Target sequence: MDVYRIKKNAEFRAVYKRGKSFSNNLLVLYVYMNRKNVNRLGVSVSKKVGKSVVRNRIKRLIKESFRLNSDYMKVENGYDLVFIARKASNGKSYVEINNSVKNLIKKAGLYK

Starting binder sequence: EELTEEDKREDEEIFAIYDRNLAALKAEAERVVEKYAPELFSPENRARLAELEAEVERLRRSGESFLKVMPEYASAVEFLQQLMEAARRAAQ

The predicted pose of the binder on its target:
């Protein structure tokens, strides 16, 4: 099942402007209620984290982690989730990224 | 994709929010570090903070979208939070 994605720059801006943030060592998460009854994913990885191959891998790991957790998340109201990878994410395994993603979803109170 | 004039206006609103939050965090970090571990505001750490702030400013002045500058704000925030955490630990 594909992950619903935040598509428009205006949607990212709304999340950064009005969303709540949560962080851990590897990632920052912004959460904004979208009222569309669907959770949507955005991912940001700064050029300072690594070259494009590294950044694309981190994006894929976050997307896959989110996809596998999405069935256990609240969908009532709907939330836009934007993950921002910190420099420490470079070189981390899928398990490490997944644990970081799960930790933030829990901190944000978004599990069913 | 190129920034529209609406995008630039919205970005300026968001930049203002983040600038205020960063300034407030910096002021808090100065109070916490001065109280608990003033040695943590070494010349080296002051230079690092100045470098992080200058990078945000440079990207803003080059006309980059807020979306591209956001990770640099996060870097400055992280550094300040780490200093405060270290200062509080030193006081325990």
């Amino acid at each position: 099942m594909d992950v619903y994605r935040i598509k428009k720059n205006a949607e990212f801006r709304a999340v950064y402007k009005r969303g709540k943030s949560f962080s851990n060592n590897l990632l920052v998460l912004y959460v904004y209620m979208n009222r569309k009854n669907v959770n949507r994913l955005g991912v940001s990885v700064s050029k300072k984290v690594g070259k494009s191959v590294v950044r694309n891998r981190i994006k894929r790991l976050i997307k896959e982690s989110f996809r596998l957790n999405s069935d256990y998340m609240k969908v009532e109201n709907g939330y836009d989730l934007v993950f921002i990878a910190r420099k420490a994410s470079n070189g981390k395994s899928y398990v490490e990224i997944n644990n970081s993603v799960k930790n933030l979803i829990k901190k944000a109170g978004l599990y069913k | 994709e190129e920034l529209t004039e609406e995008d630039k206006r919205e970005d300026e609103e968001i930049f203002a929010i983040y600038d205020r939050n960063l300034a407030a965090l910096k002021a808090e970090a100065e109070r916490v570090v001065e109280k608990y571990a003033p040695e943590l505001f070494s010349p080296e750490n002051r230079a690092r903070l100045a470098e992080l702030e200058a990078e945000v400013e440079r990207l803003r002045r080059s006309g980059e979208s807020f979306l591209k500058v956001m990770p640099e704000y996060a870097s400055a925030v992280e550094f300040l939070q780490q200093l405060m955490e270290a200062a509080r630990r030193a006081a325990q």

The target was the protein component of ribonuclease P from Eubacteriales, and the binder was a helical minibinder of 92 residues. The site on the target comprised N9, F12, R13, Y16, K17, K48 and K87 in helices, S23, V28, Y30, S44 and I84 in strands, and S46 and R86 in loops. All structures and binding effects described here were inferred by computation, and none was measured. Each variant was built on the best design up to that point, called the parent, and compared with it.

The first variant combined I to W at position 14, in the binder's first helix, with L to I at position 67, in its third. The starting binder could not be placed reliably on the target, so neither old residue had assignable contacts. By the model, the variant was less likely to bind, and it was dropped. Its placement was also uncertain, which left the result unexplained.

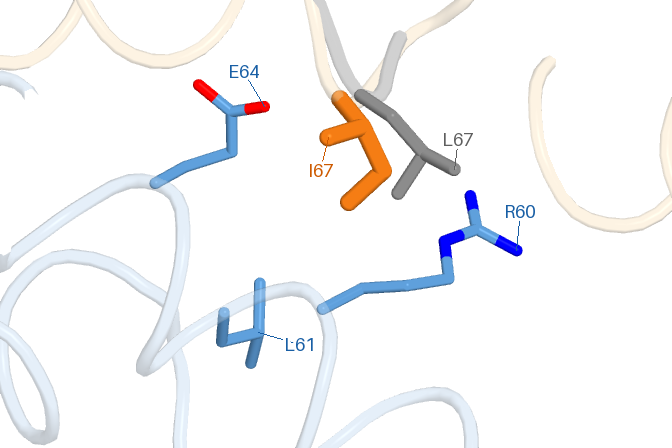
L to I at position 67, with the old binder laid onto the new pose, the old side chain in gray, the new one in orange and target R60, L61 and E64 in blue. Here and below, any dashes link polar atoms that lie close in one sampled model; the description keeps to bonds found in a majority of the models.

E to G at position 72 removed an acidic side chain, with no known partner, from the third helix. This swap was expected to reduce affinity, and the start remained the parent. Glycine tends to destabilize helices, but there was no dependable complex against which to check that explanation.

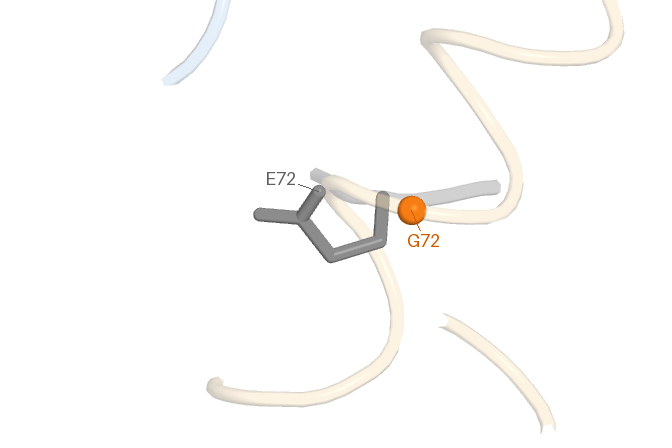
E to G at position 72, with the old binder laid onto the new pose and no target residue near enough to draw.

D to E at position 7 and I to L at position 14 came together in the first helix, where the old contacts were likewise undefined. The model made this variant more likely to bind, and it became the parent. The binder now had a credible pose, in which E7 lay against target R13 and formed a salt bridge with it, while L14 rested on target R13 and K17. Glutamate's longer reach and leucine's better fit to a helix may both have helped, though their effects were not separated.

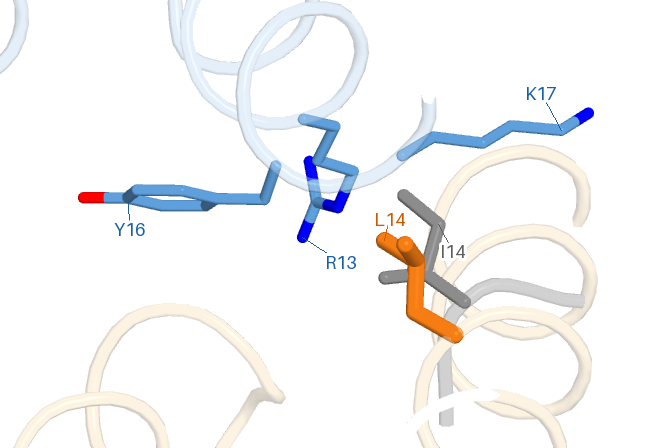
I to L at position 14, with target R13, Y16 and K17.

The next variant paired E to A at position 30 with P to D at position 71. Binder E30, in the first helix, had no consistent target contact, while P71, in the third, sat against target I84. The pair was expected to reduce affinity sharply and was discarded. The binder could no longer be placed with confidence. A carboxylate beside the nonpolar I84 was a plausible cause, although the swap at position 30 may have contributed.

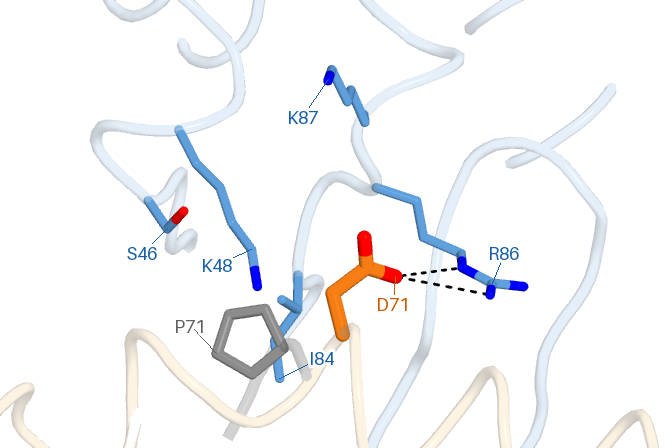
P to D at position 71, with target S46, K48, I84, R86 and K87.

F to L at position 66 was combined with E to G at position 72, both in the third helix. In the parent, F66 touched target Y16, and E72 lay along target K48 in a salt bridge. This variant was far less likely to bind, by the model, and neither swap was kept. It too lacked a reliable pose. Losing an aromatic contact and a charge pair could account for that, but the share of each was unknown.

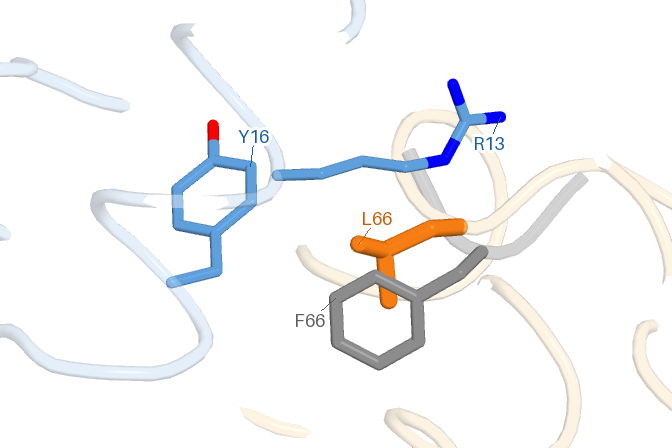
F to L at position 66, with the variant laid onto the parent's pose beside target R13 and Y16.

L to D at position 3 changed a loop residue near the binder's N terminus that only grazed target R13. Expected affinity was about the same, and the parent stayed. D3 found no lasting partner, and binder Y18 lost its packing against target Y30. Position 3 was probably too peripheral to matter much.

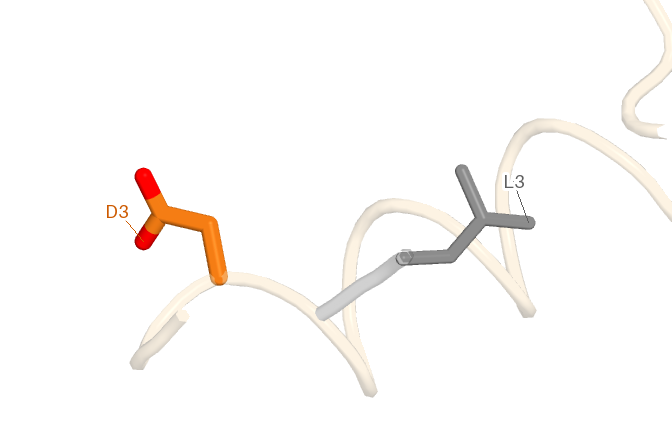
L to D at position 3, with the old binder laid onto the new pose and no target residue within drawing range.

S to E at position 75 replaced a small third-helix residue that just brushed target R86. The swap was expected to enhance affinity greatly and was carried forward. E75 formed a salt bridge with R86. Glutamate likely supplied both the length and the negative charge that serine lacked in this basic patch, where target K48 and K87 also lay.

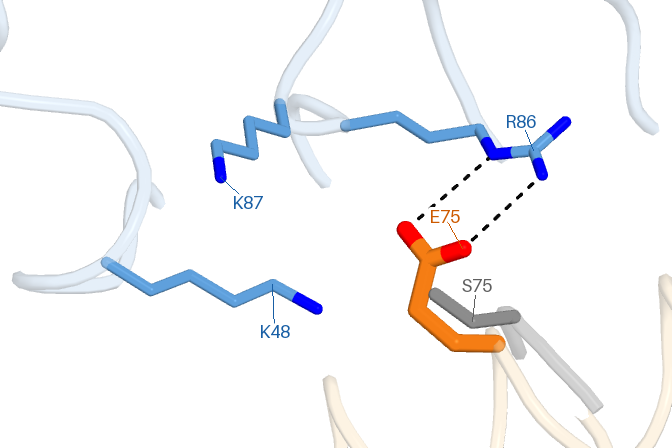
S to E at position 75, with target K48, R86 and K87.

About a turn along the same helix, E to V at position 78 replaced a residue that hydrogen bonded to target S23 and leaned on target R86. By the model, the result was more likely to bind, and it became the parent. V78 kept the packing against R86 without the hydrogen bond. A compact nonpolar group may have suited the arginine's aliphatic stem while costing less to strip of water.

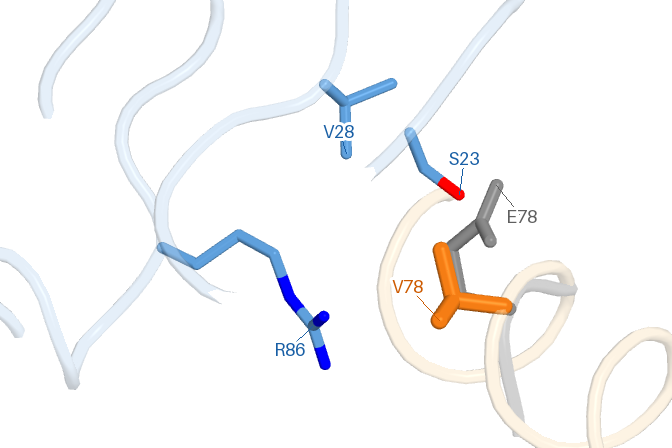
E to V at position 78, with target S23, V28 and R86.

E to Q at position 13 was tried with V to F at position 77. Binder E13, in the first helix, had a salt bridge to target K17, and V77, in the third, made no regular contact. Together the swaps were expected to enhance affinity, and both were kept. Q13 hydrogen bonded to K17, and F77 lightly touched target Y30. These modest changes did not clearly explain the gain or show which swap produced it.

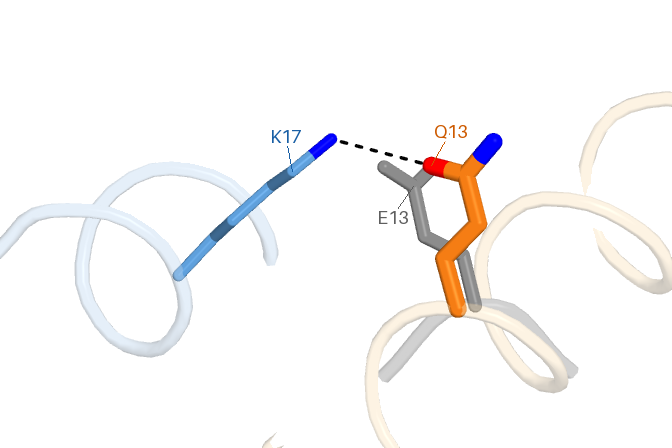
E to Q at position 13, with target K17.

F to L at position 41 altered a binder loop residue that had no persistent contact with the target. The model rated the variant about as likely to bind as the parent, which was retained. L41 did not engage the target either, so either hydrophobic side chain seemed adequate there.

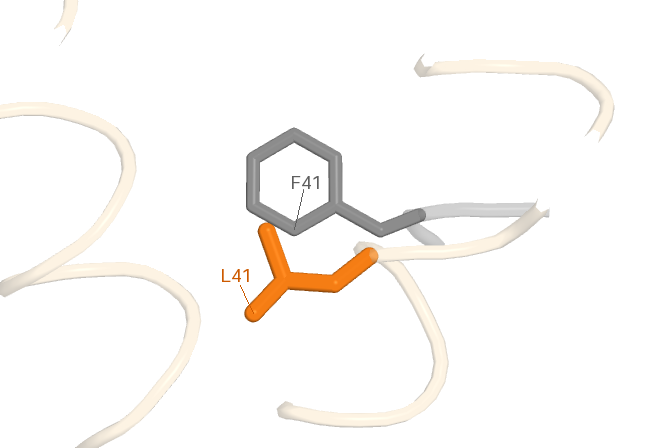
F to L at position 41, with no target residue close enough to show.

L to Q at position 14 put a polar side chain where leucine had rested on target R13 and K17. This was expected to reduce affinity, and leucine stayed. Q14 still lay against R13 and hydrogen bonded to its backbone, but it no longer packed against K17, and binder Q13 lost its hydrogen bond to that lysine. Nonpolar cover across both basic side chains was apparently worth more than the new polar bond.

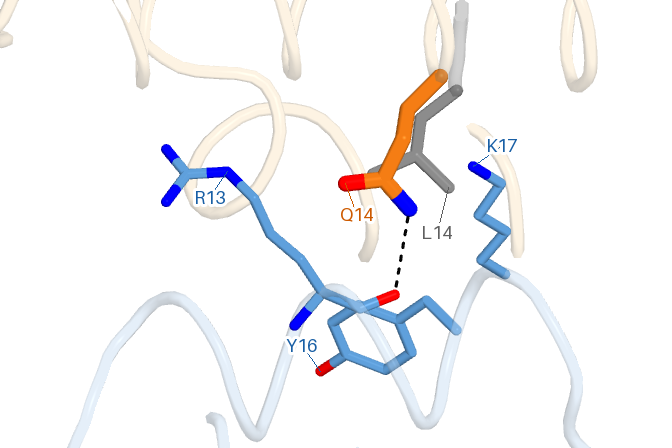
L to Q at position 14, with target R13, Y16 and K17.

Q to A at position 13 removed the amide that hydrogen bonded to target K17. Expected affinity hardly moved, and the parent was unchanged. A13 had no stable contact with the target, which suggested that this hydrogen bond added little. The earlier gain might therefore have come from F77 or from removing binder E13.

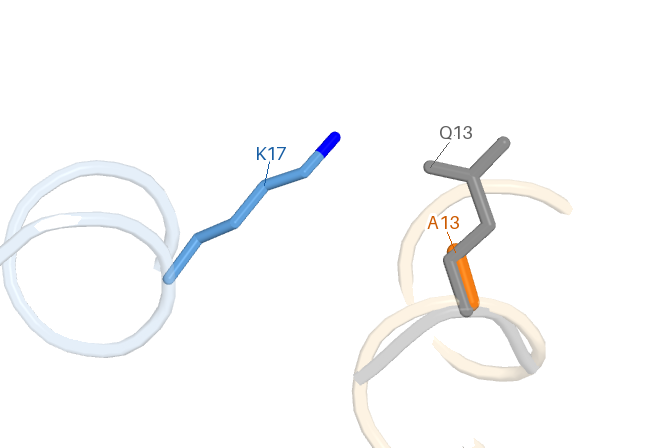
Q to A at position 13, with target K17.

Another variant joined E to S at position 7 with I to W at position 17, both in the first helix. E7 had packed and formed a salt bridge with target R13, while I17 had lain against target K17. The variant was less likely to bind, by the model, and was set aside. S7 and W17 made only glancing contact with their respective partners. Binder E10 also came off R13, and Q13 lost its bond to K17. Serine was perhaps too short and tryptophan too bulky, but neither was tested alone.

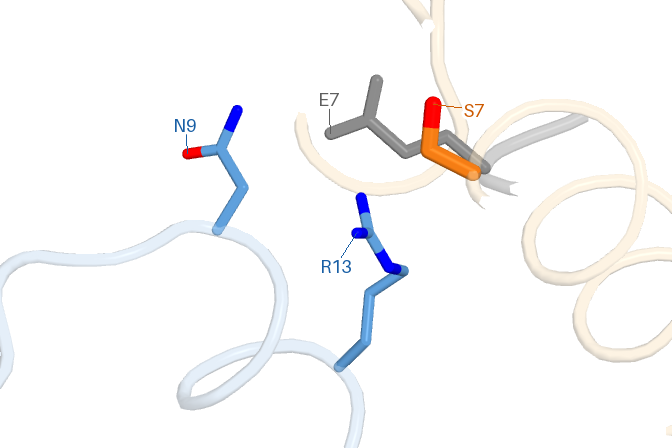
E to S at position 7, with target N9 and R13.

E to R at position 75 reversed the charge of a residue that lay against target R86 in a salt bridge. A large reduction in affinity was expected, so glutamate was retained. The bridge was gone, and R75 sat near the similarly charged target K48. Together with the serine comparison, this pointed to a strong preference for negative charge at this position.

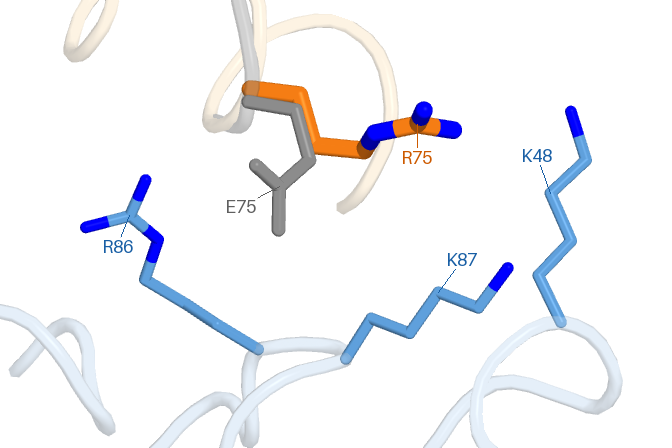
E to R at position 75, with target K48, R86 and K87.

P to G at position 71 removed a ring that nestled against target S46 and I84. By the model, the likelihood of binding was roughly unchanged, and proline stayed. G71 only skimmed target K48 and I84, but binder Y18 gained a hydrogen bond to target Y30, and E75 gained one to the backbone of target K87. These may have offset the lost packing. Proline itself thus seemed dispensable, in keeping with the idea that aspartate's charge had been a problem here.

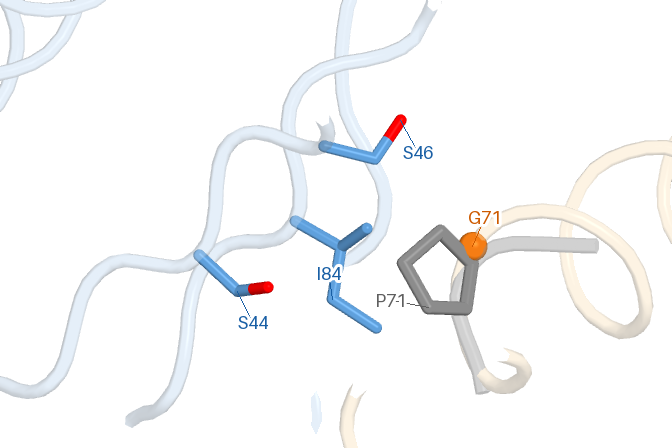
P to G at position 71, with target S44, S46 and I84.

M to W at position 70 enlarged a third-helix residue seated among target Y16, Y30 and I84. The model found this variant far less likely to bind, and it was rejected. W70 reached target V28 and kept Y30 and I84, but left Y16. Although binder Y18 gained a hydrogen bond to Y30, L67 lost contact with target F12, and P71 with I84. The rigid indole probably displaced its neighbors where flexible methionine had fitted among them.

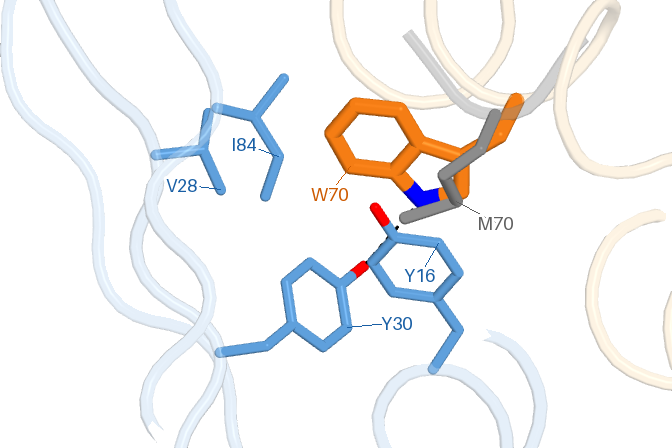
M to W at position 70, with target Y16, V28, Y30 and I84.

The best design overall carried D to E at position 7, E to Q at position 13, I to L at position 14, S to E at position 75, V to F at position 77 and E to V at position 78. It had a confidently predicted interface and was, by the model, far more likely to bind than the start.

Final binder sequence: EELTEEEKREDEQLFAIYDRNLAALKAEAERVVEKYAPELFSPENRARLAELEAEVERLRRSGESFLKVMPEYAEAFVFLQQLMEAARRAAQ

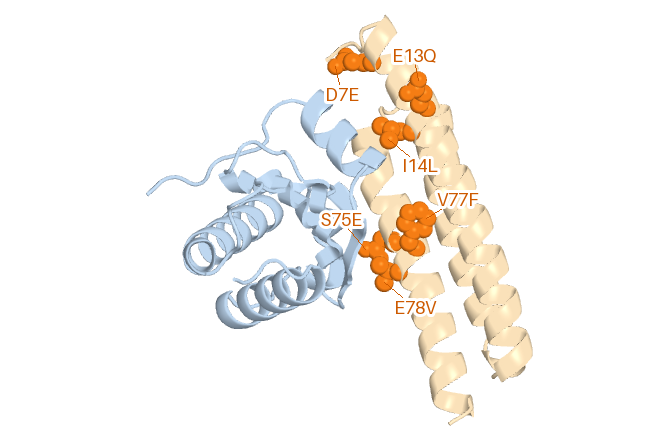
The whole final complex, with the target in pale blue, the binder in pale orange and the side chains that differ from the start as orange spheres.

The predictions favored a binder that met this target's basic residues with acids and its aromatic patch with closely fitted nonpolar side chains. The clearest preference was for glutamate at binder position 75, facing target R86, with valine at 78 against the same arginine. Leucine at 14 was favored over glutamine for covering target R13 and K17. In the modelled complex, binder E7 and D11 formed salt bridges with R13, and E10 packed against it. Binder E55, from the second helix, paired with target K48, which E72 also touched. Positions 10, 11 and 55 were never varied.

On the nonpolar patch, the predictions favored methionine over tryptophan at binder position 70, against target Y16, Y30 and I84. Binder Y18 and F66 added aromatic contacts with Y16, and L67 spanned target N9, F12, R13 and Y16, though none of the three was changed alone. Binder positions 3, 13 and 41 tolerated the single swaps tried, and 71 accepted glycine. The changes to avoid, by the model, were positive charge at 75, extra bulk at 70 and a polar residue at 14, along with, less certainly, an acid at 71 or glycine at 72.